Side-chain changes in a minibinder against a STAS domain-containing protein

The target is a STAS domain-containing protein from Actinomycetes.

Target sequence: MDRTTAVPTSRDNVAVDFGVIELTGTLHHDDAQRTLVLLTDEGPERISVNLEAYGLTTGPGRLFVKDWSEHAGLAERLQVAGFVRIVRSVAVGPFASIAHEVEVTL

Starting binder sequence: RPPISEEEELRLDLEIGPTMEALQRAIAAGDLARAAELRRRLESNEEAMNYLEFYKRVERLARAAEERAQ

The predicted pose of the binder on its target:
């Protein structure tokens, strides 16, 4: 099965609302790496977070989006825009910060 | 500056997360005095500010605050 080398999916000219700013760029999903990145003029903005250190992983087509720090509220905004579907939410770290497991729907 | 592990970066991100979120909310509300105070708190965390990614996050929010003030 060639799922570990699946072709990444991209959508050009995407505007993503980060709350205080909106960034425009290419939204790039690499399922082999479980990454979702917005490639902007100012450089990459990684939207996904790797939670393996906390024993949390996802299946194919899914990844975690943090709901703390500069990305608070981001998963919901991505869902409203049609880029992800929130599947479940988990608490992580000493302040019970929320991460969302999402299915990427580019 | 030497790279940190992804696990160490996540720990620091979770540690500063509540203050960074509060800064974002203050900027969105136009409360620039509170935003300035929260920026000072973030900048005083020398461990976190030594890593370029966290410094860039604070700088991006500071630029957004300046644009909203104008």
């Amino acid at each position: 099965m060639d799922r570990t080398t699946a072709v990444p999916t991209s959508r050009d000219n995407v505007a993503v609302d980060f709350g205080v700013i909106e960034l425009t760029g290419t939204l790039h999903h690499d399922d082999a790496q479980r990454t979702l990145v917005l490639l902007t003029d100012e450089g990459p903005e990684r939207i996904s977070v790797n939670l393996e250190a906390y024993g949390l992983t996802t299946g194919p087509g899914r990844l975690f989006v943090k709901d703390w720090s500069e990305h608070a509220g981001l998963a919901e905004r991505l869902q409203v825009a049609g880029f992800v579907r929130i599947v479940r939410s988990v608490a992580v770290g000493p302040f019970a910060s929320i991460a969302h497991e999402v299915e990427v729907t580019l | 500056r030497p790279p940190i592990s992804e696990e160490e970066e996540l720990r620091l991100d979770l540690e500063i997360g509540p203050t960074m979120e509060a800064l974002q909310r203050a900027i969105a509300a136009g409360d620039l005095a509170r935003a300035a105070e929260l920026r000072r708190r973030l900048e005083s965390n020398e461990e976190a500010m030594n890593y370029l990614e966290f410094y860039k996050r604070v700088e991006r929010l500071a630029r957004a605050a300046e644009e909203r003030a104008q």

Every structure and every effect on binding described here comes from computation, not from experiment.

The first trial puts tyrosine in place of Leu10, in the binder's first helix. Bearing this change, the binder is predicted to bind less strongly than its parent, the best design so far, which here is the starting sequence. Leu10 nestles against Leu51, Tyr54 and Trp68 of the target, whereas the tyrosine variant cannot be placed reliably. This largely hydrophobic patch probably has little room for a longer, rigid ring tipped with a hydroxyl.

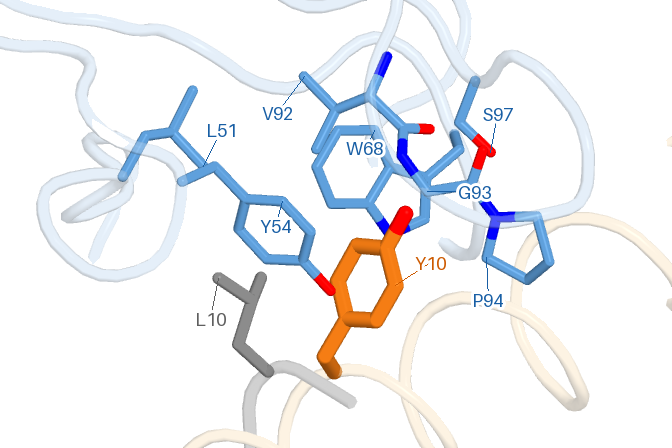
Tyrosine (orange) in place of binder Leu10 (gray), overlaid on the parent's pose, with target residues in blue, including Leu51, Tyr54 and Trp68. Here and below, any dashes link polar atoms that lie close in one sampled model; some don't hold up in repeat predictions, and the text doesn't count them.

When introduced into the same helix, phenylalanine in place of Glu9 is predicted to impair binding. Glu9 has no lasting contact with the target, and the variant has no dependable bound arrangement, so the contacts do not explain the loss.

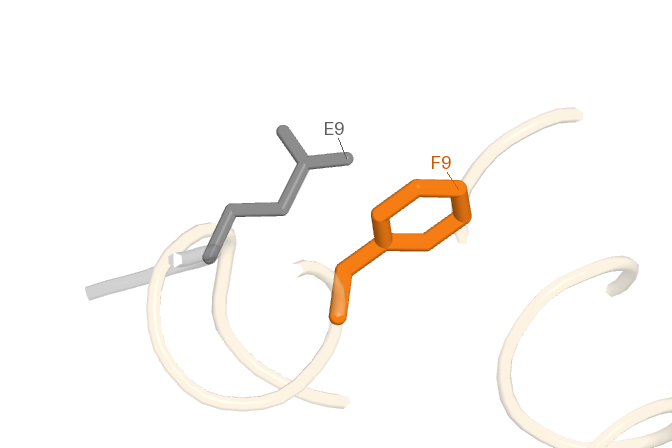
Phenylalanine in place of binder Glu9, overlaid on the parent's pose, with no target residue near enough to draw.

Introduced into the parent, valine in place of Leu14 produces a computed loss in binding. Leu14 lies one turn along from Leu10 and shares two of its target partners, Tyr54 and Trp68. With valine, the binder's placement is uncertain. Valine is also hydrophobic but is shorter by a carbon, and may be unable to reach both rings.

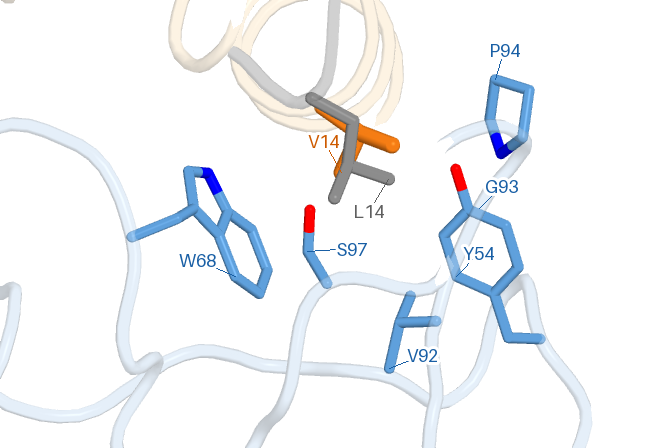
Valine in place of binder Leu14, with target residues including Tyr54, Trp68 and Pro94.

Against the parent, arginine in place of Glu7 is predicted to make a poorer binder. Glu7, near the start of the first helix, rests against the target's Ala53, and the variant settles into no clear position. The change reverses a charge, but Glu7 has no salt bridge to the target to lose, so the cause is not evident from its contacts.

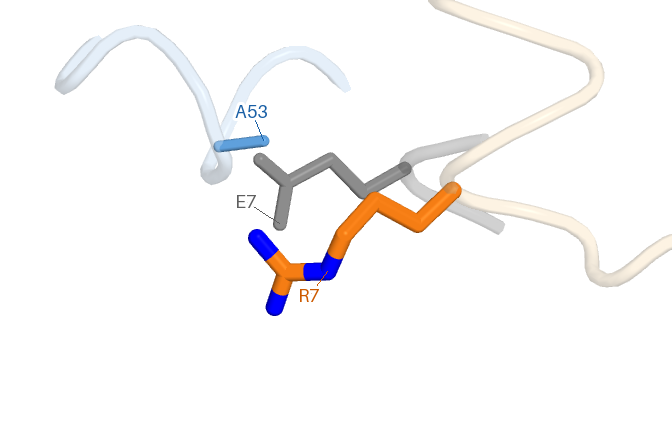
Arginine in place of binder Glu7, beside target Ala53.

With phenylalanine in place of Asp13, the binder is expected to hold the target less strongly. From the first helix, Asp13 forms a salt bridge with the target's Lys66 and both touches and hydrogen-bonds to its Trp68, though it also lies near the like charge of the target's Glu70. No reliable complex emerges for the variant. Phenylalanine removes the repulsion but can form neither the salt bridge nor the same hydrogen bond, and these apparently matter more.

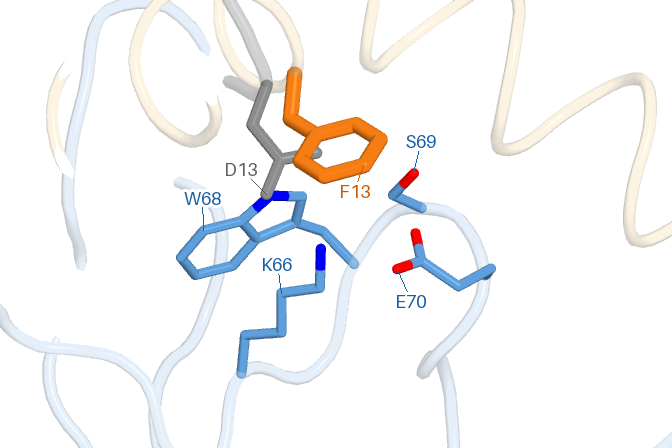
Phenylalanine in place of binder Asp13, overlaid on the parent's pose, with target Lys66, Trp68, Ser69 and Glu70.

When introduced into the binder, valine in place of Glu7 impairs predicted binding. A small hydrophobic group might seem a natural partner for the methyl of the target's Ala53, yet the modelled complex becomes uncertain. Valine branches close to the backbone and favors helices less than glutamate does, which may contribute.

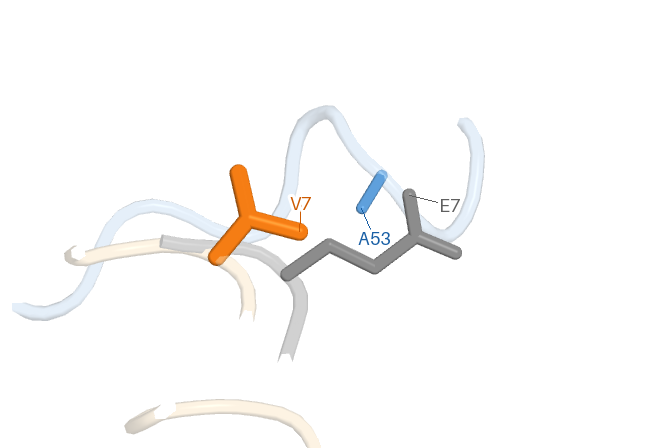
Valine in place of binder Glu7, beside target Ala53.

In the next trial, histidine in place of the parent's Glu7 produces a predicted loss in binding. The binder again lacks a well-defined placement, so no contact can be assigned to the ring where glutamate met the target's Ala53. None of the changes so far is kept, and the starting design remains the parent.

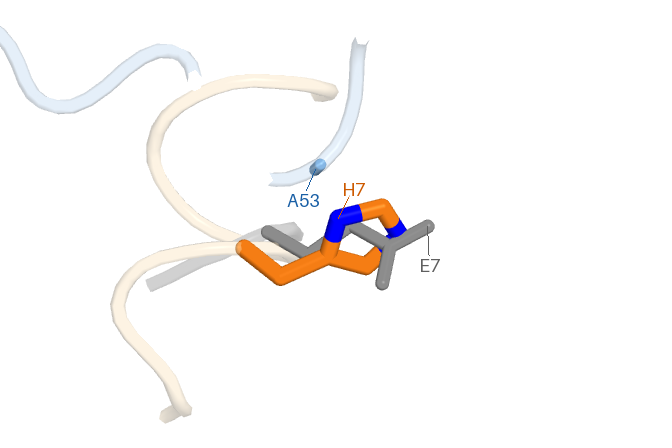
Histidine in place of binder Glu7, beside target Ala53.

Against that parent, proline in place of Glu53 is predicted to make a far better binder. Neither residue at this position in the fourth helix keeps in contact with the target, although elsewhere the binder's Glu21 comes to lie against the target's Ser69. That addition hardly explains so large a gain. Proline restricts the backbone and is often well accommodated at the start of a helix, so it may steady the fold that presents the binding surface. The change is carried forward.

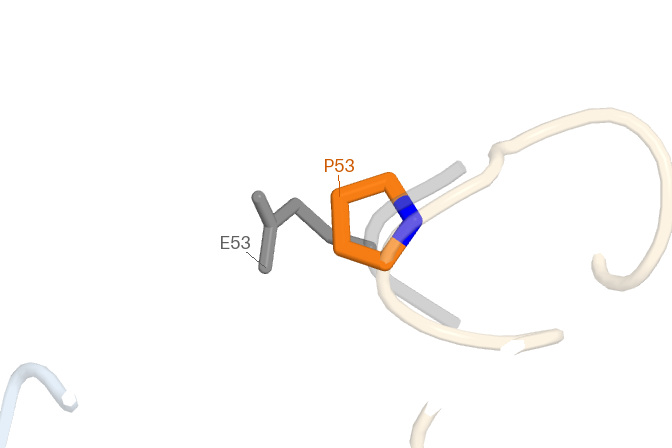
Proline in place of binder Glu53, with no target residue near enough to draw.

Bearing glycine in place of Glu21, the binder is predicted to bind about as strongly as its new parent. Glu21, in the first helix, lies against Ser69 and Ala72 of the target, while glycine only grazes Ser69. The glutamate's contacts therefore seem to add little on balance, which also argues against their being the source of the proline's benefit. The parent keeps Glu21.

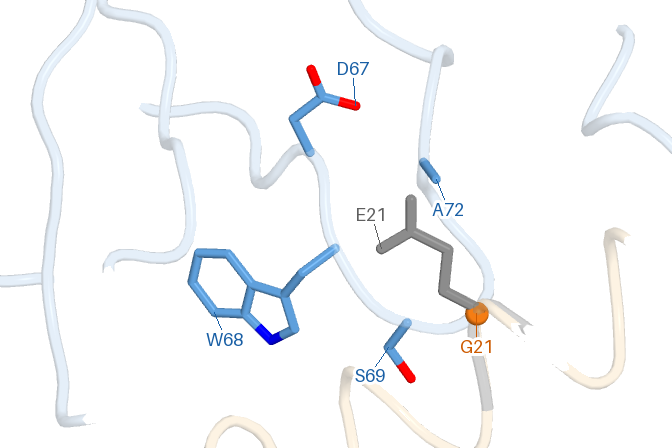
Glycine in place of binder Glu21, with target Asp67, Trp68, Ser69 and Ala72.

When introduced into this parent, phenylalanine in place of Leu10 greatly impairs computed binding. Leucine's fit against the target's Leu51, Tyr54 and Trp68 gives way to a complex with no trustworthy geometry. Since phenylalanine lacks a hydroxyl, polarity alone is unlikely to explain the earlier result with tyrosine. The shared feature is a bulky, flat ring, which suggests that this site selects for shape as well as hydrophobicity.

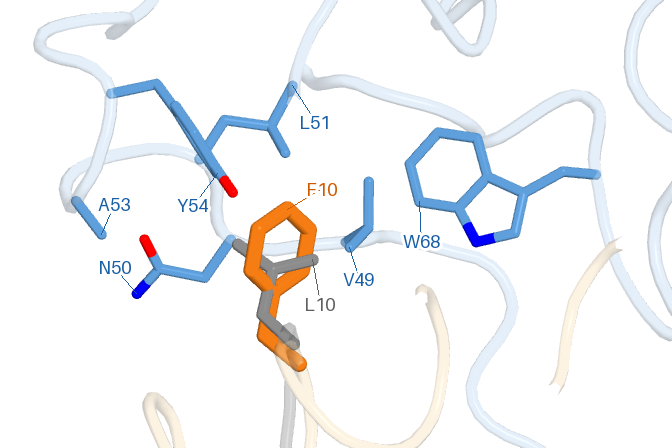
Phenylalanine in place of binder Leu10, with target residues including Leu51, Tyr54 and Trp68.

Introduced into the parent that now carries Pro53, valine in place of Leu14 again produces a predicted loss in binding. This time the new contacts can be read: valine still meets the target's Trp68 but exchanges Tyr54 for Pro94. Next door, the binder's Asp13 loses both its hydrogen bond and its packing with Trp68. Leucine's reach thus appears to support its neighbor's interactions as well as its own.

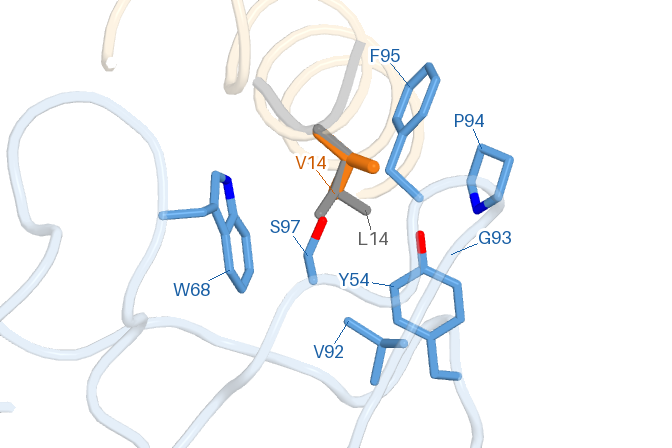
Valine in place of binder Leu14, with target residues including Tyr54, Trp68, Pro94 and Phe95.

Against the parent, proline in place of Gly17 is predicted to make a far poorer binder. Gly17 brushes the target's Trp68 and Ser69, and proline brushes only Ser69. The binder shifts, and although its Asp13 gains a backbone hydrogen bond with Trp68, its Glu6 loses a hydrogen bond to the target's Asn50. The binder's Leu10 and Met20 also part from Trp68 and Ser69, respectively. Proline has no amide hydrogen to offer in the middle of the first helix and probably distorts it, disturbing contacts on both sides.

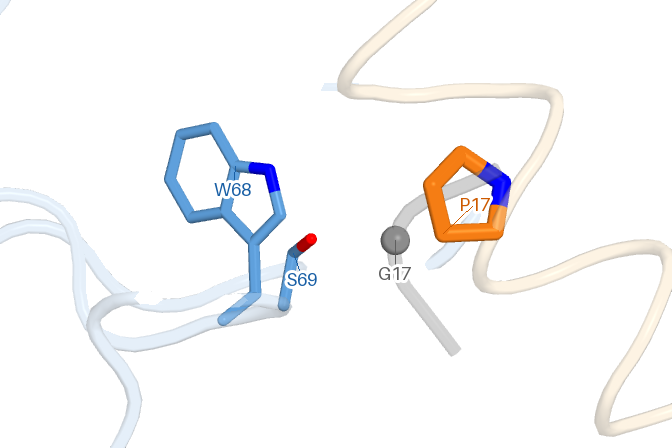
Proline in place of binder Gly17, with target Trp68 and Ser69.

Bearing serine in place of Met20, the binder is expected to bind much less strongly. Met20 extends from the first helix to lie against Ser69 and Glu70 in a target loop, whereas the serine variant finds no convincing placement. Even polar residues offer surface for a long, flexible side chain to cover, and serine is presumably too short to cover it.

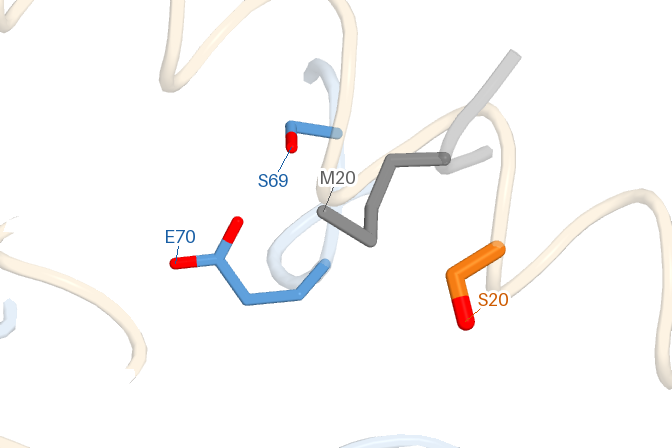
Serine in place of binder Met20, overlaid on the parent's pose, with target Ser69 and Glu70.

When introduced into the parent, isoleucine in place of Glu7 is predicted to impair binding. It makes only glancing contact with the target's Ala53, against which glutamate rests more fully. Arginine, valine, histidine and isoleucine differ widely, but all remove a negative charge. That charge may be what counts, perhaps because acidic residues stabilize the amino-terminal end of a helix.

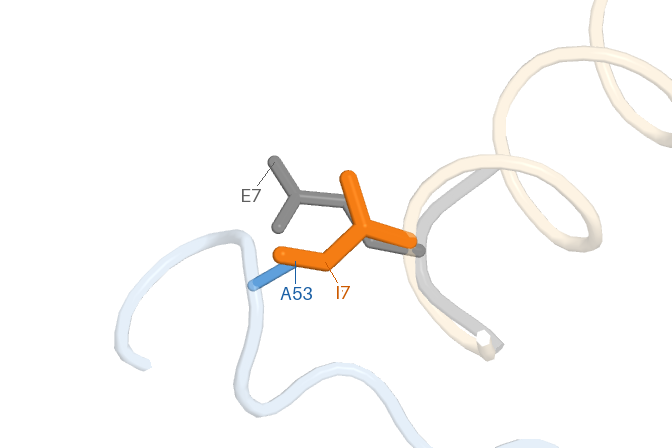
Isoleucine in place of binder Glu7, beside target Ala53.

Introduced into the parent's fourth helix, lysine in place of Arg60 produces a loss in modelled binding. Arginine forms a salt bridge with the target's Glu45 and also leans on its Ile21. Lysine preserves the salt bridge but not the packing. Positive charge alone therefore seems insufficient, and the broad guanidinium group probably supplies reach and surface that lysine lacks.

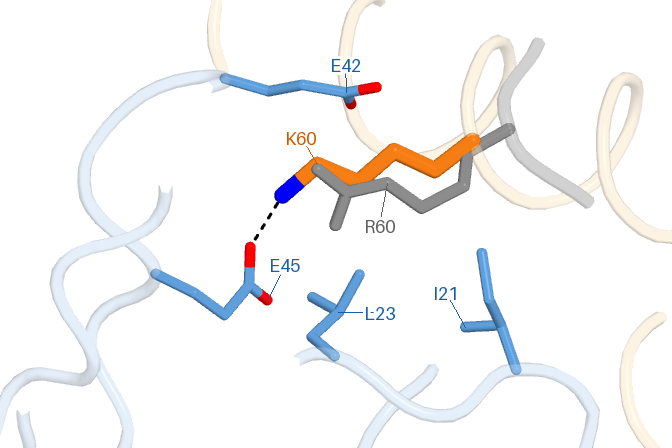
Lysine in place of binder Arg60, with target Ile21, Leu23, Glu42 and Glu45.

Against the parent, tryptophan in place of Arg57 is predicted to make a better binder. Arg57, in the fourth helix, touches the target's Glu70 and forms a salt bridge with it, but sits close to the positive charge of the target's Lys66. Tryptophan gives up the bridge, stays against Glu70, reaches the target's Phe18 and Ile21, and hydrogen-bonds to its Glu45. Elsewhere, the binder's Glu21 and Gln24 gain hydrogen bonds to the backbone of the target's Ser69; Glu21 also meets the target's Trp68, while Gln24 leaves its Val20. The indole plausibly suits this mixed site by covering hydrophobic surface and donating a hydrogen bond without repelling Lys66. Trp57 joins Pro53 in the parent.

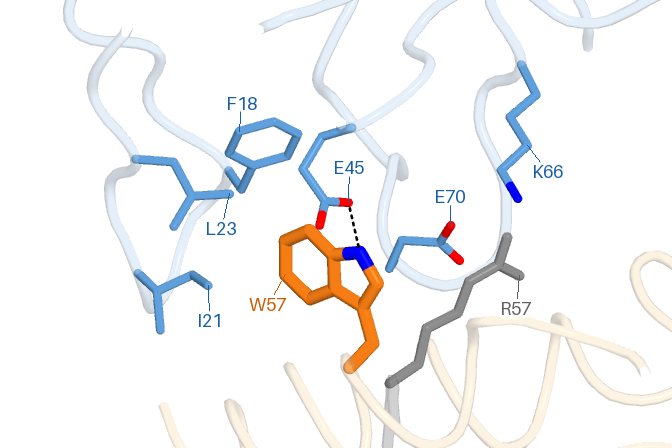
Tryptophan in place of binder Arg57, with target residues including Phe18, Ile21, Glu45, Lys66 and Glu70.

Bearing glutamine in place of Asn50, the binder is predicted to bind more strongly than that parent. Neither amide, in the third helix, makes a persistent contact with the target. Elsewhere, the binder's Glu21 loses its contact with the target's Trp68 and its hydrogen bond to the Ser69 backbone, and the binder's Arg60 loses a contact with the target's Leu23. These losses do not account for a gain, though glutamine's greater preference for helices might. The change is kept.

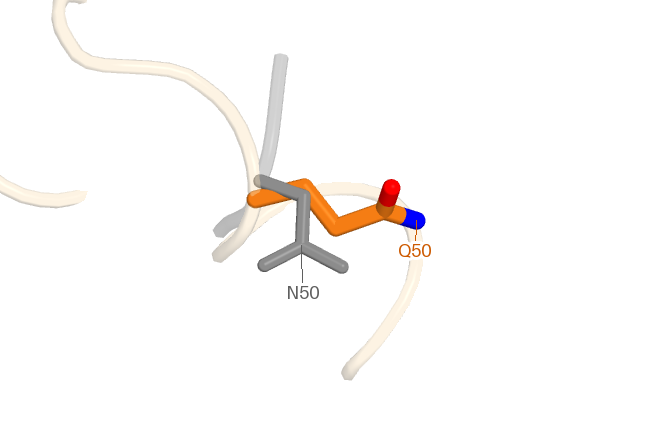
Glutamine in place of binder Asn50, with no target residue near enough to draw.

The best design overall carries Gln50, Pro53 and Trp57. It is predicted to bind far better than the starting design, and its interface is modelled with confidence.

Final binder sequence: RPPISEEEELRLDLEIGPTMEALQRAIAAGDLARAAELRRRLESNEEAMQYLPFYKWVERLARAAEERAQ

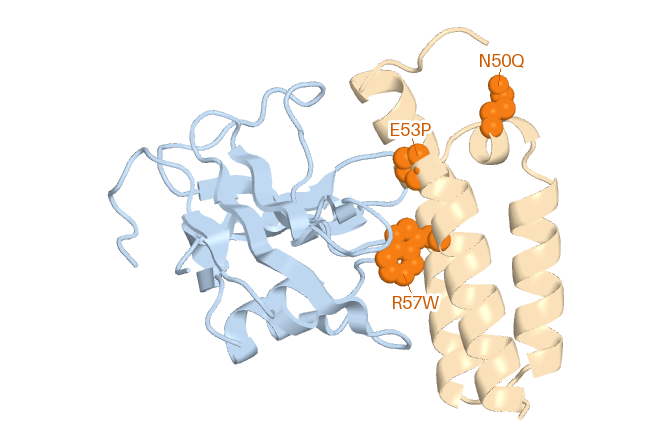
The whole final complex, with the target in pale blue, the binder in pale orange, and the binder's Gln50, Pro53 and Trp57 side chains as orange spheres.

The predictions favor a binder that meets this target with its first and fourth helices. On the first, they favor leucines at positions 10 and 14 against the target's Tyr54 and Trp68, aspartate at 13 to engage its Lys66 and Trp68, and a long side chain such as methionine at 20 over its Ser69 and Glu70. Glutamate is preferred to every alternative tried at 7 and 9, whereas the side chain at 21 appears dispensable. The binder's Glu6 pairs with the target's Arg46 and Asn50, and its Gln24 hydrogen-bonds to the target's backbone at Ser69 and Glu70, though no trial tests either.

On the fourth helix, the predictions favor tryptophan at 57 and arginine at 60, each combining packing against the target's Ile21 with a polar link to its Glu45. Away from the interface, they favor proline at 53 and glutamine at 50. They disfavor aromatic rings at 9, 10 and 13, shortening to valine at 14 or serine at 20, lysine at 60, and proline at 17 in the middle of the first helix.